The target was a flavodoxin-like domain-containing protein from Methanomicrobiales: MNLTIICASYTGTTYGIAEQIRNACGGEIIEIQSKDLLSRFVAFMARHSPGMNVRDTGSQPDNIDLSESDLVVIGTPVWGGKPVPAIRKALVALTGCRGKRAVIFATCGEKAGTTLQVLEKDLAAKGMIITGQFSLSKKEIEDGTLVAALIAKVQEEADKA

The starting antibody Fv, numbered sequentially along each chain, was: VH: QVQLVQSGAEVKKPGASVKVSCKAFGYTFTNFTIHWVRQAPGQGLEWVGWIDPANGKTNYAQKFQGRVTMTRDTSISTAYMELSRLRSDDTAVYYCARGFVKGIGLSIWGQGTMVTVSS VL: DIQMTQSPSSVSASVGDRVTIACRASESISEYLNWYQQRPGKAPQLLIYAADILRSGVPSRFSGSGSGTDFTLTINSLQPEDFATYYCQQSSRDPYTFGGGTKLEIK

In silico complex, binder last:
Amino acid sequence: MNLTIICASYTGTTYGIAEQIRNACGGEIIEIQSKDLLSRFVAFMARHSPGMNVRDTGSQPDNIDLSESDLVVIGTPVWGGKPVPAIRKALVALTGCRGKRAVIFATCGEKAGTTLQVLEKDLAAKGMIITGQFSLSKKEIEDGTLVAALIAKVQEEADKA
Amino acid sequence: QVQLVQSGAEVKKPGASVKVSCKAFGYTFTNFTIHWVRQAPGQGLEWVGWIDPANGKTNYAQKFQGRVTMTRDTSISTAYMELSRLRSDDTAVYYCARGFVKGIGLSIWGQGTMVTVSS
Amino acid sequence: DIQMTQSPSSVSASVGDRVTIACRASESISEYLNWYQQRPGKAPQLLIYAADILRSGVPSRFSGSGSGTDFTLTINSLQPEDFATYYCQQSSRDPYTFGGGTKLEIK
């Protein structure tokens, strides 16, 4: 059972959830980052939340080959009620994914907007099947129940042979 | 595919002990806790405890503390529950079930092992 | 220990009916509430976890709701295979505790 987790993260919140999934269910994390988006995020944080740590790891590959993956997880922060643009670009770069199952999640302050719908549309265009989706607000992440449920859903899908 | 297979039915006299086995198939045994739940005839479900196969740690319901011992053999992906000083009200079906993430339910159950305690 | 109070203890219903089963925890368990179905002579099967998330393969006529102490399981348009006993169970902390069960019988 080969699990691939694809996420973007700027404050570490989304990556932290991806890491919890990997620790419980196995697999590998592909972390997506754009220099341009990182620079814009840093500028935004300097204005609105000075002194916050910013996660600067990851890359923007031209191709993400999922031919050896049996299950895929996609995670994104919510920017303006939508997925971060680097995640949408990464989904365009997916190959070998037709007919494969995906679980998606979005991390937000309070509301995800249309983020999950946008991810679902992008993945469906690649022929993928969405088997679970989770909107995770700051309060819900702190509570822990929905993160546990996300991880359980990923393992539930992994148990399918 | 993913399943838990338990040992066969047991008939015991009061004061004896019973050891039920639970063999895991189709998943990495050490990645998940094994819980034990029992059900007396015509009654509800009662949690007995869990074992973490990775390190052998256990937690038992207070009612069973001192009478139950849970063990495992990772080389054969098998968990065990031993209940000592049996009495007639220990008559029940004993289930093993796979725990997963803390706070999430028991997703895979064994078929159950009937333990009958009668004089 | 967290006590789980389930009601009703039994319900008689017809195919096509809507059935609601209640479960109350003695203290807050957030959303750490699970629902199981047990058919006669069979092991319980997990239907719903985290209060409202359906396990894969569970029909959409099943739904769960609630948070904190008060939870419900709803079955819309009851089918013949739904006649079983249903248990709620908290997994917020050890010991895991179950409700007393609700036996759903055909009228």

Nothing here was measured: every structure and every effect on binding is a computed prediction.

The first design carried light Y49M. In the starting template, this framework tyrosine lay against target A149 and A152 and hydrogen-bonded to E156 and the backbone of K153. Adding the mutation was predicted to weaken binding, so the template stayed as it was. No reliable bound arrangement emerged, but methionine lacks both the ring and the hydroxyl, and probably could not combine packing with hydrogen bonding.

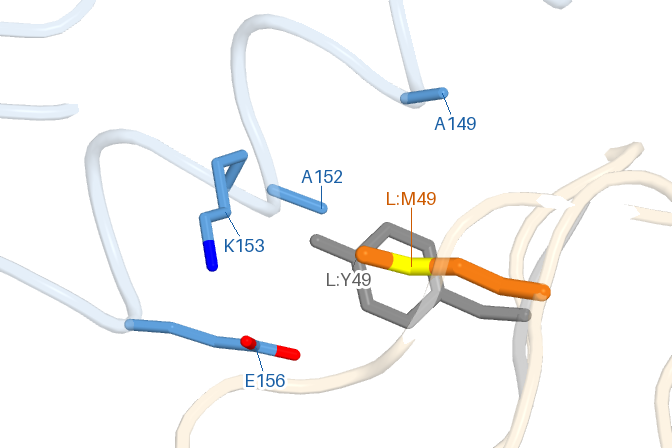
Light Y49M, with the old side chain in gray, the new one in orange, and target A149, A152, K153 and E156 in blue. The close-ups each come from a single predicted structure, whose polar contacts are dashed; the text follows the consensus of the predictions, so the two can differ.

Heavy F100T changed a CDR-H3 phenylalanine that rested on target C25, I151, A152 and Q155. Given this mutation, the antibody was expected to bind worse, and phenylalanine stayed. The placement of the variant was uncertain, though a small, polar threonine would plausibly leave much of this largely nonpolar patch uncovered.

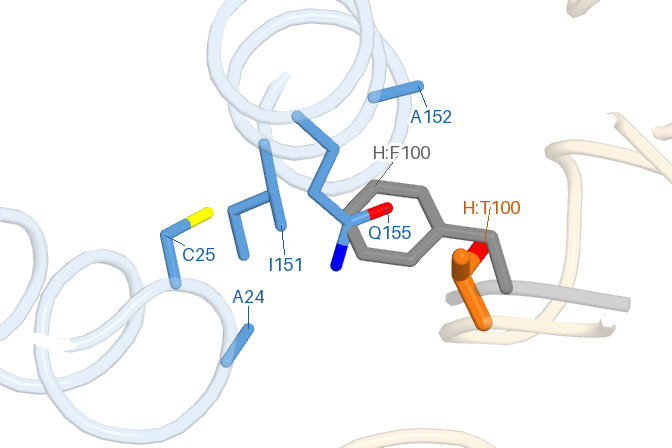
Heavy F100T beside target A24, C25, I151, A152 and Q155.

Light E31K reversed the charge of a CDR-L1 glutamate that touched target T145 and sat near the similarly negative D143. In the prediction, this variant engaged the target far more strongly, and it became the template. The lysine still touched T145, and neighboring light S30 gained a hydrogen bond to that threonine. No salt bridge appeared, so the likely benefit was replacing repulsion from D143 with a looser attraction.

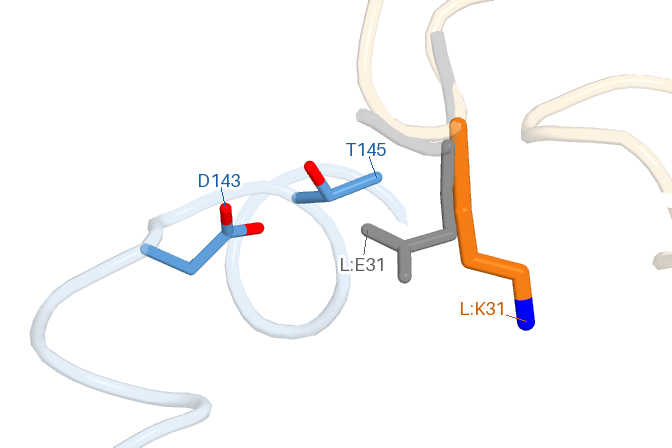
Light E31K beside target D143 and T145.

Light R55N replaced a CDR-L2 arginine that leaned against target E156. The mutation was predicted to strongly disfavor complex formation and was dropped. The complex could not be modelled with confidence, which left the cause unclear.

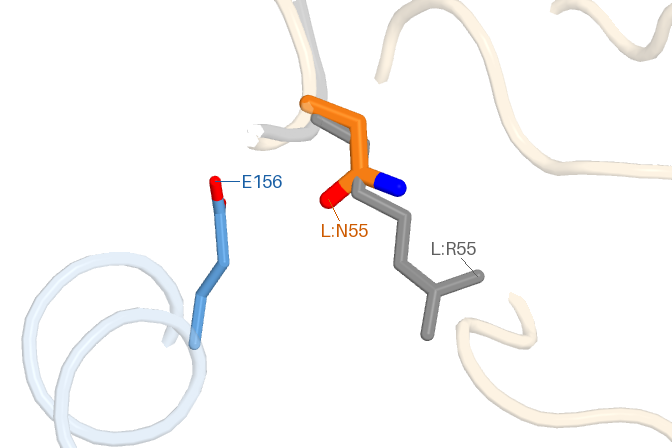
Light R55N beside target E156.

Heavy F100Y added a hydroxyl to the ring that, in this template, contacted target A24, I151, A152 and Q155. The addition was expected to make binding weaker and was not kept. Tyrosine touched and hydrogen-bonded to Q155 but lost the other contacts, suggesting that a polar bond was poor compensation for nonpolar packing.

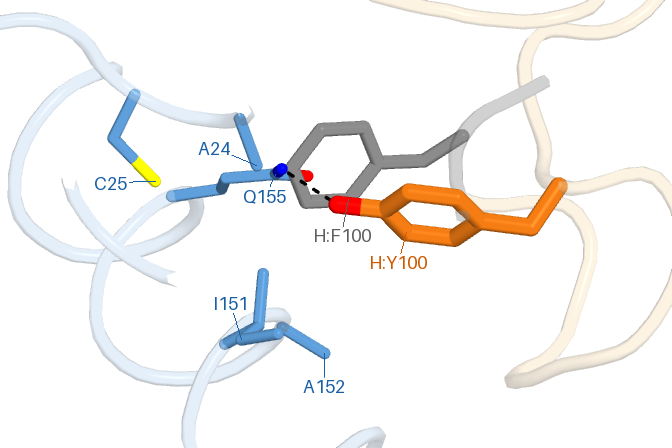
Heavy F100Y with target A24, C25, I151, A152 and Q155.

Heavy R98K exchanged one positive residue for another in CDR-H3, where arginine formed a salt bridge with target D159. With lysine there, the antibody was predicted to bind far worse, so arginine remained. There was no dependable structure to inspect. Charge alone was apparently insufficient, perhaps because arginine reaches farther and its flat guanidinium group pairs especially well with a carboxylate.

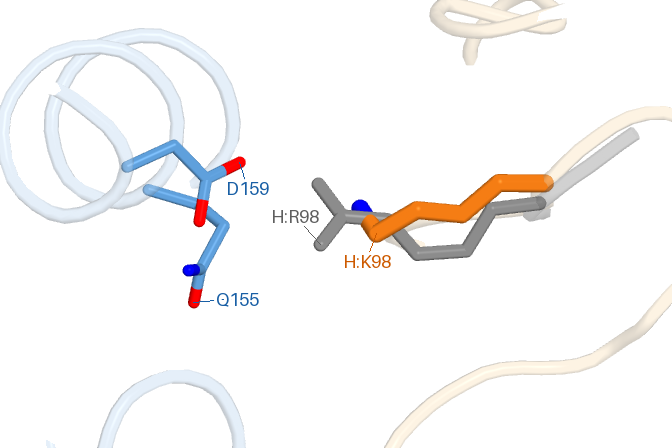
Heavy R98K near target Q155 and D159.

Light S56V altered a CDR-L2 serine that hydrogen-bonded to target K160, while also touching E156 and bonding to it through the serine's backbone. The modelled variant engaged the target much less strongly than the template and was set aside. Valine preserved the E156 contacts but had no hydroxyl for K160. A branched, nonpolar group probably suited these charged surroundings poorly.

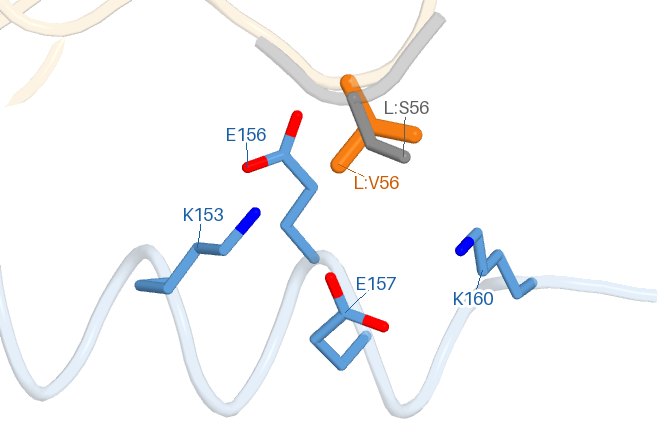
Light S56V among target K153, E156, E157 and K160.

Light Y49H put a different ring in place of the tyrosine that covered target A149 and A152 and bonded to E156 and the K153 backbone. Complex formation was computed to be heavily disfavored, and the template was unchanged. The new contacts could not be established. Histidine is polar and aromatic but shorter, so this result and the methionine one suggested a need for tyrosine's full reach and hydroxyl.

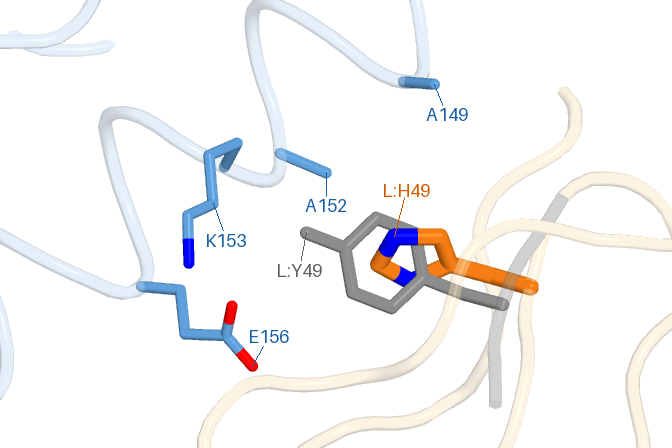
Light Y49H with target A149, A152, K153 and E156.

Light R55K swapped the arginine lying against target E156 for lysine. Introducing it made about no difference to predicted binding, and the template kept arginine. Lysine only grazed E156, which implied that close packing by this side chain was dispensable.

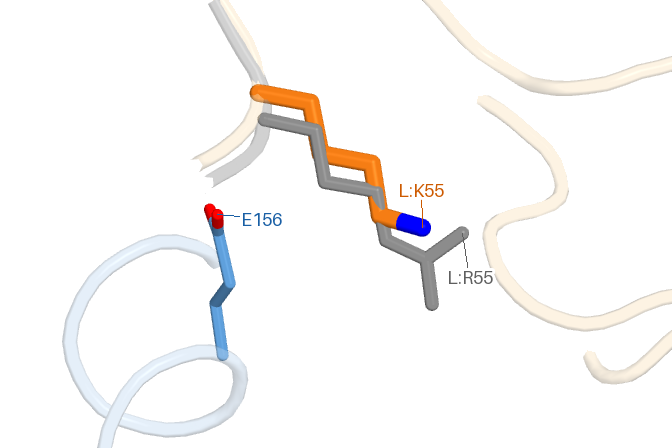
Light R55K next to target E156.

Light Y32R replaced a CDR-L1 tyrosine that rested on target T145. Given arginine, the antibody was expected to bind far better, and this design became the template. The arginine stayed against T145, hydrogen-bonded to it and to the backbone of target D143, and formed a salt bridge with the D143 side chain. Elsewhere, light S30 lost its bond to T145, while the light L54 backbone gained one to target K153. The improvement probably came from supplying both positive charge and hydrogen-bond donors to an acidic, polar spot.

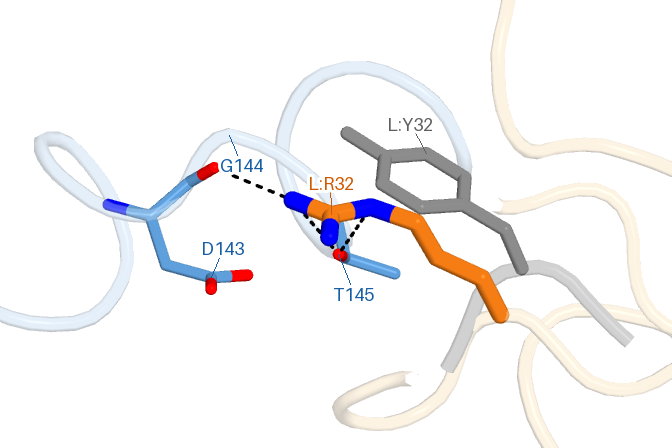
Light Y32R alongside target D143, G144 and T145.

Light I53V trimmed a carbon from a CDR-L2 isoleucine in contact with target F134. The variant was predicted to engage the target more strongly and was carried forward as the template. Valine also touched F134, so the contacts did not explain the gain, although the smaller side chain may have fitted more comfortably.

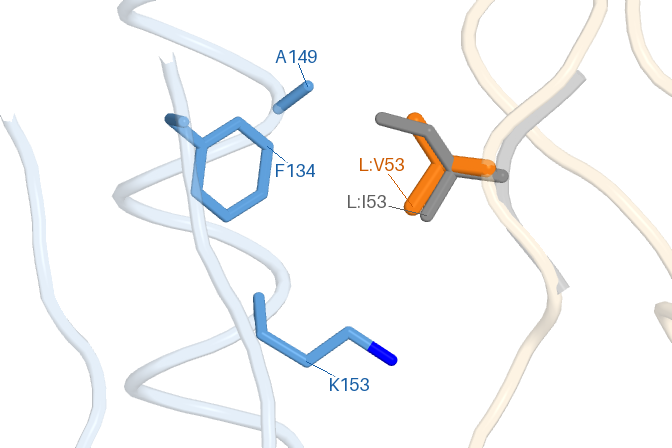
Light I53V near target F134, A149 and K153.

Heavy L106A shortened a CDR-H3 leucine that had no consistent contact with the target. The computation indicated that this strongly disfavored the complex, and leucine was retained. Alanine made no lasting contact either, but other residues shifted. Heavy F100 left target A24 and C25 for A152, and light Y49 moved its packing from target K153 to E156. The leucine may therefore have braced the binding surface from behind.

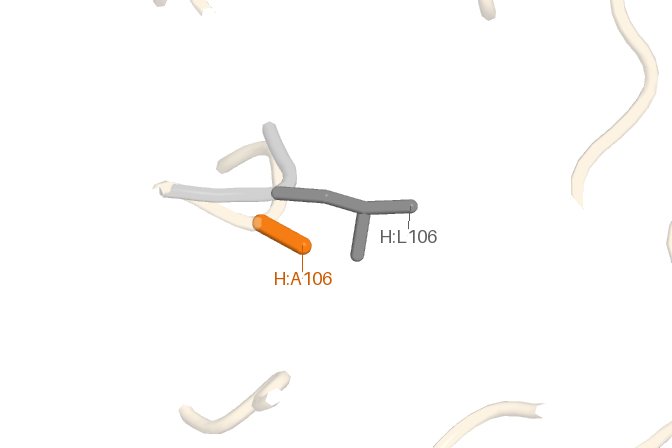
Heavy L106A, with no target residue close enough to be drawn.

Light K31N put a neutral amide in place of the lysine, which by now only brushed target T145. Adding this mutation was predicted to make binding much weaker, so lysine stayed. Asparagine sat more closely against T145, while heavy V101 lost target I151 and heavy F100 picked up A152. Since lysine outperformed both glutamate and asparagine, its positive charge near target D143 probably mattered more than direct contact.

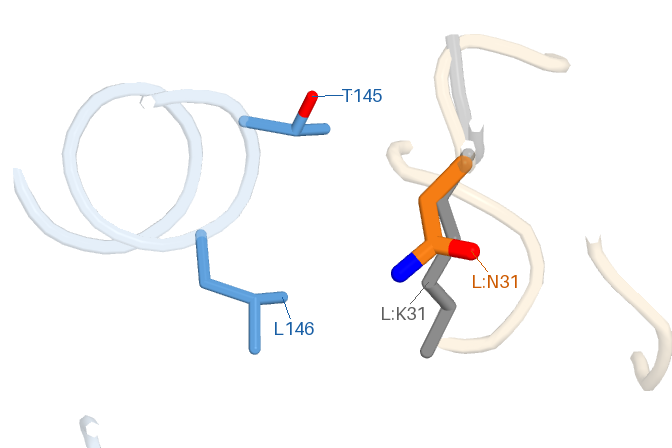
Light K31N beside target T145 and L146.

Light A50W placed tryptophan at a CDR-L2 position where alanine just skimmed target T145 and A149. With this mutation, the antibody was expected to bind far worse, and it was discarded. No trustworthy model of the complex resulted, but the large ring most likely had too little room against the target helix.

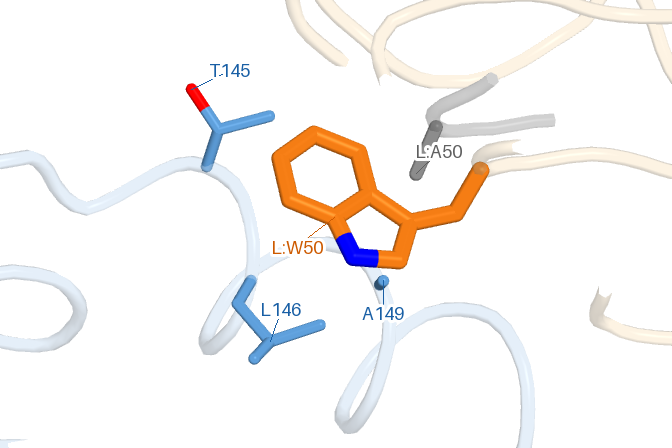
Light A50W with target T145, L146 and A149.

Light R55S substituted a small, polar residue for the arginine resting on target E156. In the model, the variant engaged the target about as strongly as the template, which was kept. Serine hydrogen-bonded to E156, light Y49 gained packing there, and light S56 switched its hydrogen bond from target K160 to K153. These adjustments may have offset the missing arginine. Neither length nor charge seemed essential here, leaving the asparagine result unexplained.

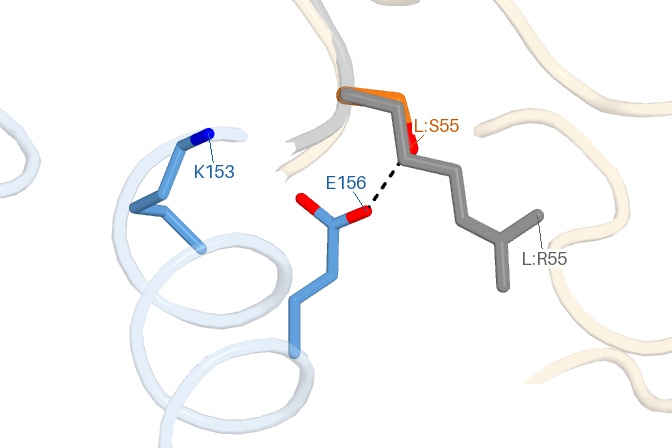
Light R55S near target K153 and E156.

Heavy F100Y was tried on the current template, where phenylalanine touched target A24, C25, I151 and Q155. It was predicted to disfavor complex formation and was not adopted. Tyrosine lay against I151, A152 and Q155, away from A24 and C25. In both templates, then, the hydroxyl seemed to draw the ring off part of its nonpolar seat.

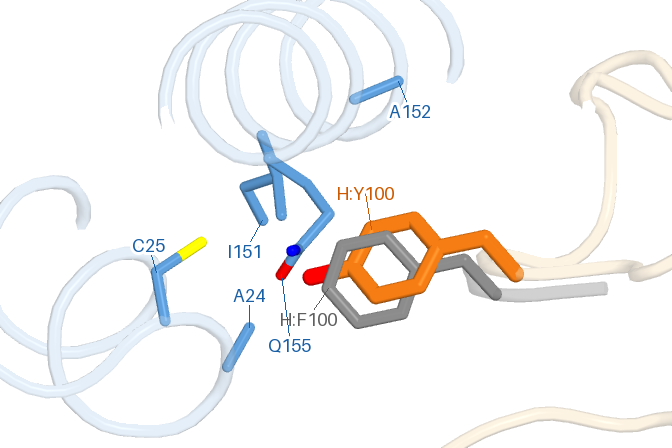
Heavy F100Y among target A24, C25, I151, A152 and Q155.

The best design overall carried light E31K+Y32R+I53V and was predicted to bind far better than the start, with a confidently modelled interface: VH: QVQLVQSGAEVKKPGASVKVSCKAFGYTFTNFTIHWVRQAPGQGLEWVGWIDPANGKTNYAQKFQGRVTMTRDTSISTAYMELSRLRSDDTAVYYCARGFVKGIGLSIWGQGTMVTVSS VL: DIQMTQSPSSVSASVGDRVTIACRASESISKRLNWYQQRPGKAPQLLIYAADVLRSGVPSRFSGSGSGTDFTLTINSLQPEDFATYYCQQSSRDPYTFGGGTKLEIK

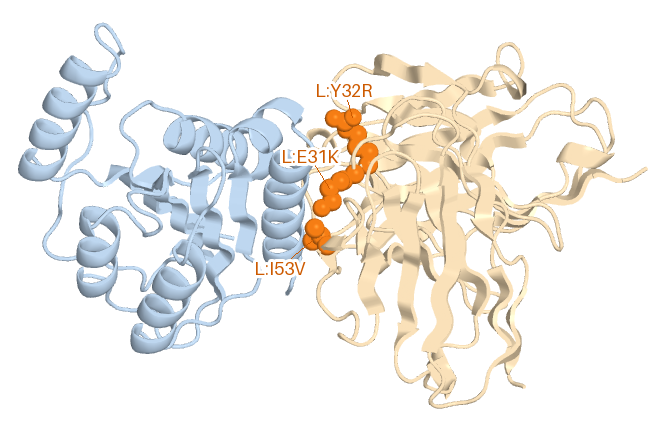
The whole final complex, with the target in pale blue, the antibody in pale orange and the side chains of light E31K+Y32R+I53V as orange spheres.

Taken together, the predictions favored an antibody that followed the changing chemistry of the target's helical stretch from D143 to D159. At the D143 and T145 end, they favored positive charge, with arginine at light 32 bonding directly and lysine at light 31 nearby. In the middle, they preferred phenylalanine at heavy 100 against target A24, C25 and I151, and tyrosine at light 49 to pack on the helix while bonding to target K153 and E156. Heavy V101 and I104 added nonpolar contacts around target A148, though neither was varied, and valine at light 53 suited target F134. At the far end, the preferred partners were arginine at heavy 98 for target D159 and serine at light 56 for target K160.

Light 55 was more forgiving, accepting arginine, lysine or serine, though not asparagine. The predictions argued against an acidic or neutral residue at light 31, bulk at light 50, a hydroxyl at heavy 100 and a nonpolar side chain at light 56. They also discouraged treating lysine as a stand-in for arginine at heavy 98, or shrinking heavy L106, which appeared to support the interface without steadily touching the target.